# Reshaping a nanobody against a head-tail adaptor protein

The target, a head-tail adaptor protein: MKRMTSVKFPSAVSVERDAAGFSTSEVIAWGDSYPATVRDTTNRETVAAHQTGYDIDKIFVVRCYGGQNILKDDADECVYDVHRTYAASGTREIILECSRREPGCGYPGR

The starting nanobody: DVQLVESGGGLVQPGGSLRLSCAASESIANVEFIAWYRQGPGEQRELVAVIYSDGDTLYADSVKGRFTISRDNAKNMVYLLMSNLRPEDTAVYYCNRLGKPPWGQGTQVTVSS

In silico complex, binder last:
């Protein structure tokens, strides 16, 4: 099943530190939105993800991609980690296999 | 930066057609993409169609085959031609650079017999 959405990639990522210099949090400045679609996984993608020890929550298909390892889906406001990318043969589309960074993001209440 | 003003909405019967217009305050030739959104009563704003600067388009499944987005860079206009309209298409329609504030006032489309 394919749905249209838009996604943001980071324009900057910084690390907040305490007075001792230890990292306390990651701060992401988000860039502009870009059109994307979200689609179901193929059997091959599911097998490949399992072999590397991650689950795929969403697959985003974008036309422009700069190699970023996180994105935000404007539809649910959730942040996703990008685990694997590849170009669809003969197209300008890049396929991003992603997992939700925060479990339960996008679910109302509990 | 670029201000976008929607117009062309109205009351139309099911199965009818309507063309919405989006007038830009400055050149859109270098604007990478422009989108139409819609928001029904009590609903969240949803993305309906996108047009890229090179003329490629993208549509939500709910409108694919019925709606056509186009652009006229010489007139700084983007259009949404809506055909075979259904009551479910009733909404305020917005033209925007993919969720960037400020949003325009929108233009109301009402599909009712």
């Amino acid at each position: 099943m394919k749905r249209m959405t838009s996604v943001k990639f980071p324009s900057a990522v910084s690390v907040e530190r305490d007075a001792a210099g230890f990292s306390t949090s990651e701060v992401i400045a988000w860039g502009d939105s870009y059109p994307a679609t979200v689609r179901d996984t193929t059997n091959r993608e599911t097998v490949a993800a399992h072999q590397t020890g991650y689950d795929i929550d969403k697959i985003f298909v974008v036309r422009c991609y700069g190699g970023q390892n996180i994105l935000k889906d404007d539809a649910d406001e959730c942040v996703y980690d990008v685990h694997r990318t590849y170009a669809a043969s003969g197209t300008r589309e890049i396929i991003l296999e992603c997992s939700r960074r925060e479990p339960g993001c996008g679910y109302p209440g509990r | 930066d670029v201000q976008l003003v929607e117009s062309g909405g109205g009351l139309v019967q099911p199965g009818g057609s309507l063309r919405l217009s989006c007038a830009a305050s400055e050149s859109i030739a270098n604007v990478e993409f422009i989108a139409w959104y819609r928001q029904g009563p009590g609903e969240q704003r949803e993305l309906v169609a996108v047009i890229y600067s090179d003329g490629d388009t993208l549509y939500a499944d709910s409108v694919k085959g019925r709606f056509t987005i186009s652009r006229d860079n010489a007139k700084n206009m983007v259009y949404l031609l809506m055909s075979n309209l259904r009551p479910e298409d009733t909404a305020v329609y917005y033209c925007n650079r993919l969720g960037k504030p400020p949003w325009g006032q929108g233009t109301q489309v009402t599909v009712s017999s």

The site combined exposed strands with charged loops. The nanobody's Phe33 lay against target Tyr34 and Pro35, with its Val50, Tyr52 and Leu98 gathered around the same proline. Binder Leu47 and Leu58 covered target Met4. In the loops, target Arg63 formed salt bridges with binder Asp54 and Asp56, target Arg92 with Asp54, and target Asp32 with Lys100.

All structures and binding changes here were computed by a structure prediction model, not measured. Residues are numbered sequentially along each chain, not by an antibody scheme. Each candidate was compared with its parent, the best design up to that point.

## Phe33Trp + Leu58Glu + Leu98Ser + Gly99Ser

Predicted affinity fell with these four swaps, and the model could not place the nanobody reliably. In the parent, Leu58 rested on target Met4 and Thr37, and Leu98 on target Ser6, Ser33 and Pro35. Making both polar may have weakened that packing, though the larger ring at 33 or the lost glycine flexibility could also have mattered.

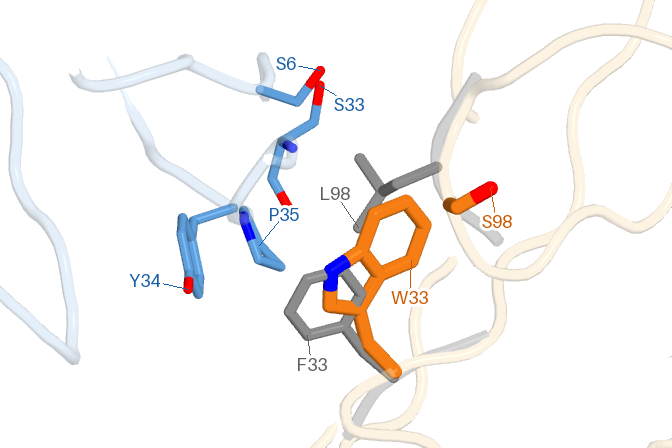
Phe33Trp and Leu98Ser laid onto the parent's pose, with old side chains gray, new ones orange, and target Ser6, Ser33, Tyr34 and Pro35 blue. These views use one predicted model apiece and draw its polar contacts as dashes; only those that persist from model to model count as bonds in the text.

## Val50Met + Tyr52Trp + Asp54Gln + Lys100Arg

This combination was predicted to be damaging and gave no dependable binding geometry. It enlarged two side chains that had touched target Pro35 and removed the charge that had paired Asp54 with target Arg63 and Arg92. Crowding and weaker attraction were both plausible causes.

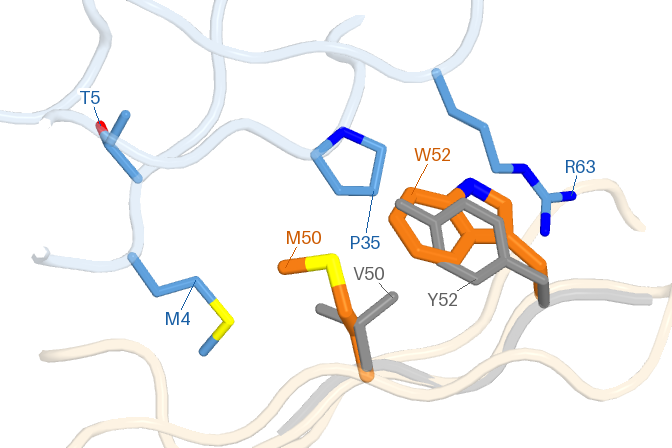
Tyr52Trp and Val50Met overlaid on the parent's pose, near target Met4, Thr5, Pro35 and Arg63.

## Tyr59Ile

Tyr59Ile was predicted to be tolerated, leaving modelled affinity about level. The CDR2 tyrosine had only grazed target Met4, and isoleucine did the same, suggesting that this position contributed little to the interface. The starting design remained the parent.

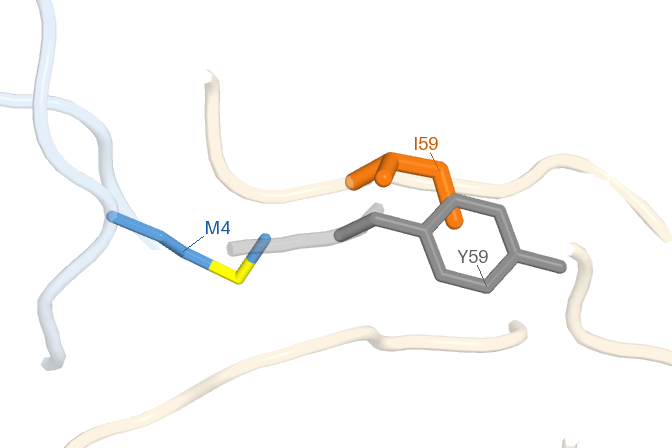
Tyr59Ile beside target Met4.

## Tyr52Val

On its own, Tyr52Val lowered predicted affinity. The tyrosine had leaned on both target Pro35 and Arg63, and a short, branched valine probably could not span that distance. The candidate's placement was too uncertain to confirm this.

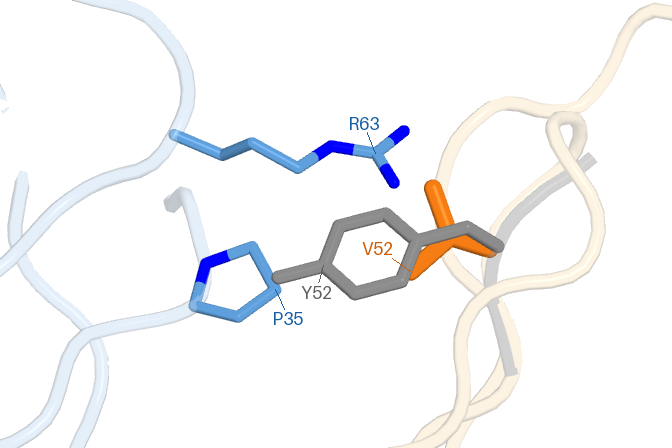
Tyr52Val superimposed on the parent's pose, with target Pro35 and Arg63.

## Glu32Met + Ser53Asp + Gly99Thr + Lys100Arg

Predicted affinity rose with this set, and all four swaps were carried forward. Binder Glu32 had hardly reached target Tyr34, whereas methionine settled against target Cys64. Positions 53 and 99 had lacked steady partners. Now Asp53 formed a salt bridge with target Arg92, while Thr99 nestled against target Ser33 and hydrogen-bonded to its side chain and backbone. Arg100 kept lysine's salt bridge to target Asp32 and added packing there.

Elsewhere, binder Asp56 gained packing against target Arg63, Tyr52 lost touch with target Pro35, and Leu98 traded target Ser33 and Pro35 for Asp32. The new contacts apparently outweighed the losses, but no single swap could be credited.

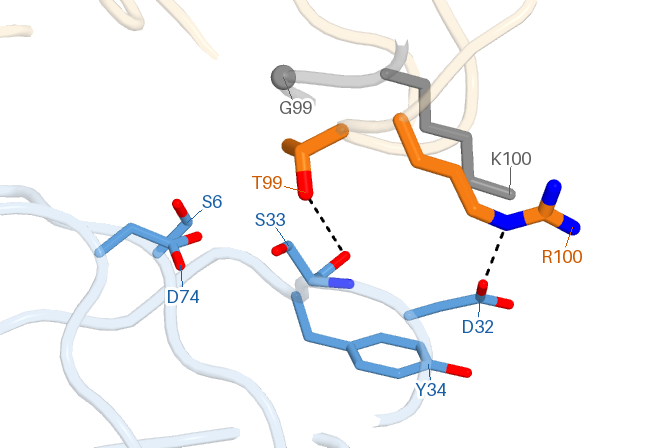
Gly99Thr and Lys100Arg with target Ser6, Asp32, Ser33, Tyr34 and Asp74.

## Phe33Trp + Leu58Lys + Thr99Ser + Arg100Asp

Against the new parent, these swaps were predicted to be severely damaging, and no convincing complex emerged. Arg100Asp put a negative charge where the binder had faced target Asp32, inviting repulsion. Leu58Lys brought charge to the contact with target Met4, and the other swaps altered side chains that had fitted against target Ser33, Tyr34 and Pro35. Any of them could have contributed.

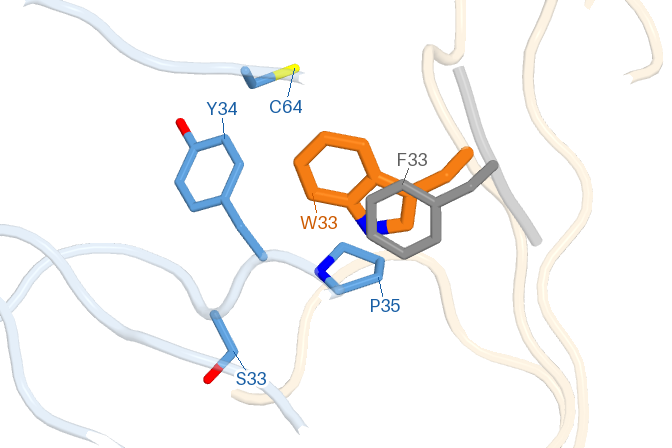
Phe33Trp among target Ser33, Tyr34, Pro35 and Cys64.

## Phe33Val + Leu58Asn + Leu98Glu + Arg100Met

Predicted affinity fell steeply for this candidate, whose binding position was unresolved. Judging from the parent, it gave up the aromatic ring against target Tyr34 and Pro35 and the nonpolar cover over target Met4. It also added an acid and removed a positive charge beside target Asp32, probably an unfavorable combination.

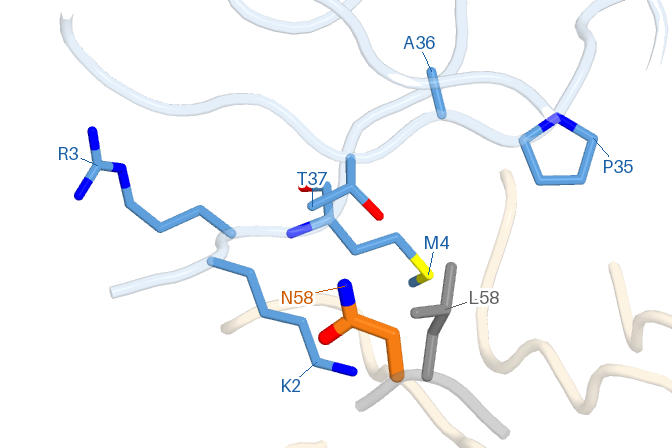
Leu58Asn with nearby target residues, including Met4, Pro35 and Thr37.

## Arg100Ser

The single swap Arg100Ser reduced predicted affinity. Serine still touched target Asp32 and hydrogen-bonded to it, but the salt bridge was gone. Binder Asp56 also lost its packing against target Arg63, while Leu47 picked up target Pro35. A neutral hydrogen bond seemed an incomplete substitute for the charge pair, so Arg100 stayed.

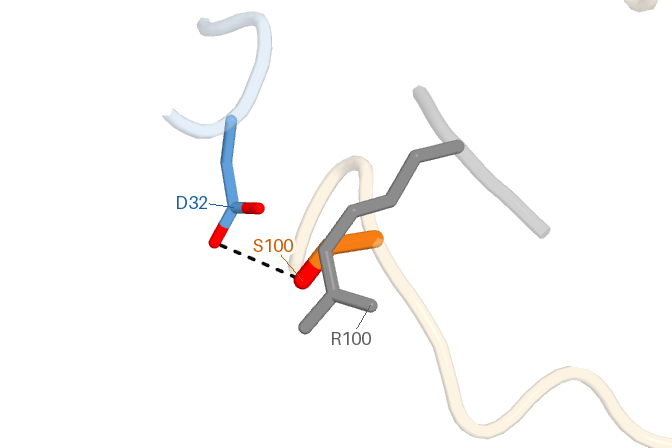
Arg100Ser next to target Asp32.

## Pro101Ala

Pro101Ala was predicted to be strongly advantageous, and this candidate became the parent. The proline had made no lasting target contact, and alanine only brushed target Asp32. The gains appeared next door in CDR3: the backbones of Thr99 and Arg100 both formed hydrogen bonds to target Asp32, and Arg100 reached target Gly31.

Proline's ring restricts the shapes a backbone can adopt. Removing it may have let the loop settle against the target, an example of how a residue can matter through its neighbors.

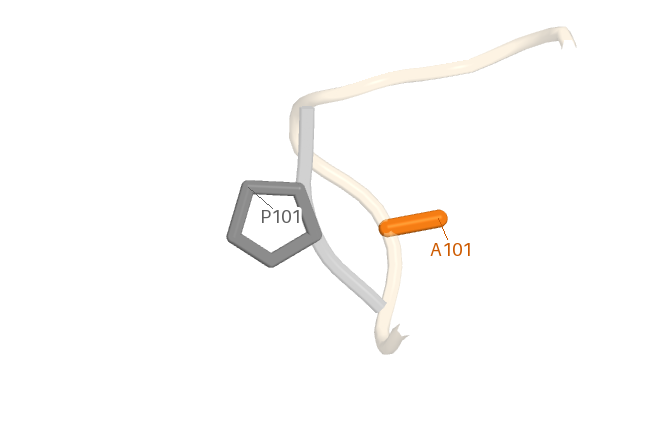
Pro101Ala with the old binder laid onto the new pose, and no target residue close enough to draw.

## Phe33Ile

With Phe33Ile, predicted affinity dropped sharply, and the model found no reliable way to seat the binder. Isoleucine is hydrophobic too, but it branches near the backbone and has no flat face. Target Tyr34 and Pro35 therefore appeared to need the shape and reach of the phenyl ring, a common partner for both tyrosine and proline.

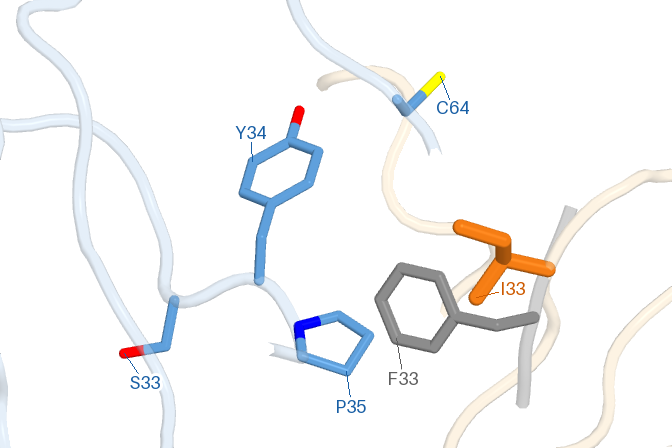
Phe33Ile alongside target Ser33, Tyr34, Pro35 and Cys64.

## Asp53Asn

Asp53Asn was predicted to be damaging. The salt bridge to target Arg92 disappeared, leaving asparagine in glancing contact with target Arg63, and binder Asp54 lost its packing against Arg92. Because asparagine is nearly the same size as aspartate, the comparison pointed to negative charge as the useful property.

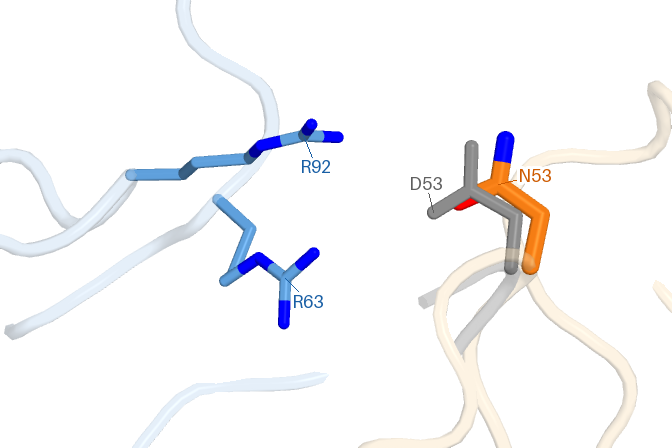
Asp53Asn with target Arg63 and Arg92.

## Phe33Tyr + Asp54Ile + Leu58Phe + Arg100Phe

A large fall in predicted affinity followed these swaps, with no trustworthy structure to inspect. Asp54 had paired with target Arg63 and Arg92, and Arg100 with target Asp32. Hydrophobic replacements could supply none of those salt bridges, a likely cost, though the added bulk at 33 and 58 may have shared the blame.

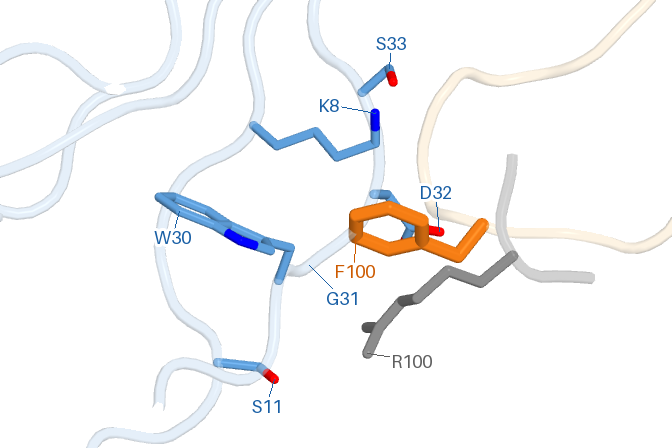
Arg100Phe placed on the parent's pose, near target residues including Trp30, Gly31 and Asp32.

## Leu98Tyr

Predicted affinity declined with Leu98Tyr. Tyrosine lay against target Asp32 as leucine had, but binder Thr99 lost its backbone hydrogen bond to that aspartate. The bigger ring may have nudged CDR3 out of alignment without gaining a new partner.

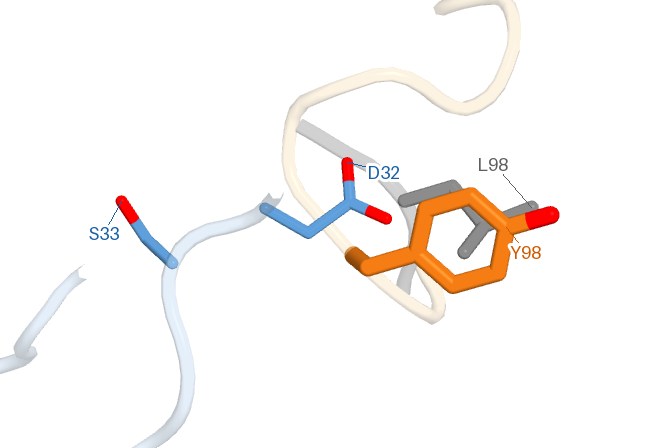
Leu98Tyr beside target Asp32 and Ser33.

## Leu58His

Leu58His alone was predicted to be highly damaging and left the binder's placement uncertain. Leucine had offered a nonpolar surface to target Met4 and Thr37, and histidine's flat, polar ring presumably fitted them poorly. This raised the possibility that replacing Leu58 had also hurt the earlier combinations.

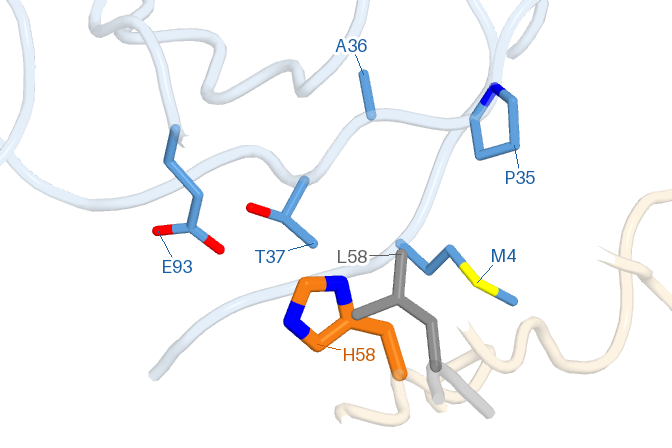
Leu58His among target Met4, Pro35, Ala36, Thr37 and Glu93.

## Tyr52Trp + Asp53Leu + Asp54Pro + Leu98Ile

Together, these swaps sent predicted affinity far below the parent's. No clear binding arrangement emerged, but the candidate lacked both acids that had engaged target Arg92, and proline may have distorted CDR2. The effects of tryptophan near target Arg63 and isoleucine near target Asp32 could not be separated out.

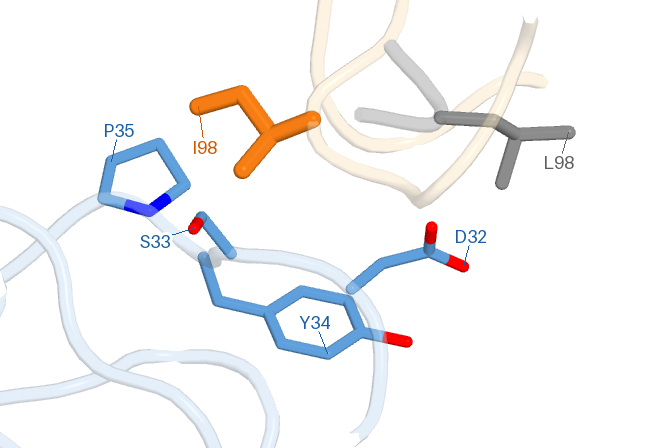
Leu98Ile mapped onto the parent's pose, with target Asp32, Ser33, Tyr34 and Pro35.

## Phe33Glu + Asp53Gly + Asp56Asn + Arg100Lys

This set was predicted to be very damaging, and its contacts could not be read with confidence. An acid replaced the ring against target Tyr34 and Pro35, while Asp53 and Asp56 lost the charges that had paired with target Arg92 and Arg63, respectively. Lysine preserved the positive charge at 100, so the other swaps seemed likelier causes, although none was isolated.

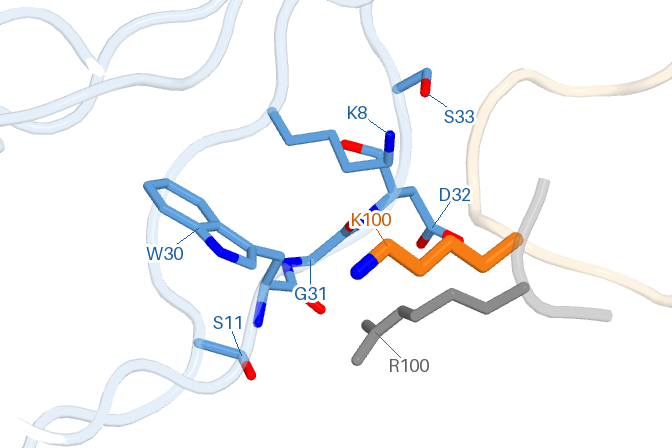
Arg100Lys laid over the parent's pose, near target residues including Gly31, Asp32 and Ser33.

## The resulting nanobody

The best design carried Glu32Met + Ser53Asp + Gly99Thr + Lys100Arg + Pro101Ala. Its predicted affinity was far above the starting nanobody's, although the interface was modelled with only moderate confidence.

Its sequence: DVQLVESGGGLVQPGGSLRLSCAASESIANVMFIAWYRQGPGEQRELVAVIYDDGDTLYADSVKGRFTISRDNAKNMVYLLMSNLRPEDTAVYYCNRLTRAPWGQGTQVTVSS

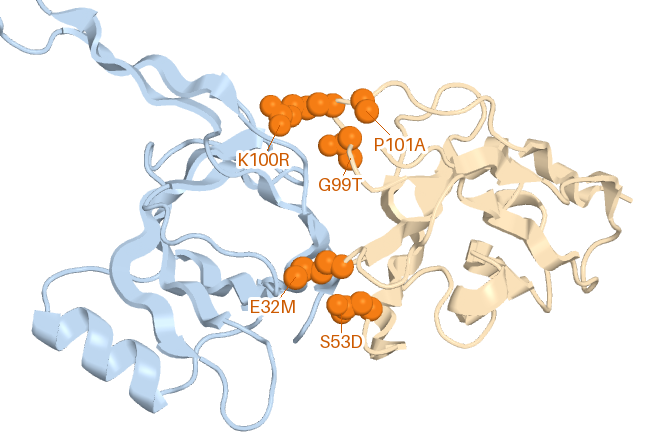
The whole final complex, with the target pale blue, the binder pale orange and side chains that differ from the start as orange spheres.

## What this target wants from a binder

Over the target's strands, the predictions favored closely fitted nonpolar side chains: phenylalanine at binder position 33 against target Tyr34 and Pro35, and leucine at 58 against target Met4 and Thr37. At the loops, they favored complementary charge. Binder aspartates at 53, 54 and 56 faced target Arg63 and Arg92, with Tyr52 resting on Arg63, while Arg100 paired with target Asp32.

In CDR3, the predictions preferred alanine to proline at 101, probably because it let the neighboring backbone hydrogen-bond to the target. Binder Thr99 and Met32 added contacts with target Ser33 and Cys64, respectively, though neither was tested alone.

The swaps to avoid, by these predictions, were those that removed the ring at 33 or 52, put a polar side chain such as histidine at 58, neutralized 53 or 100, or enlarged 98 to tyrosine.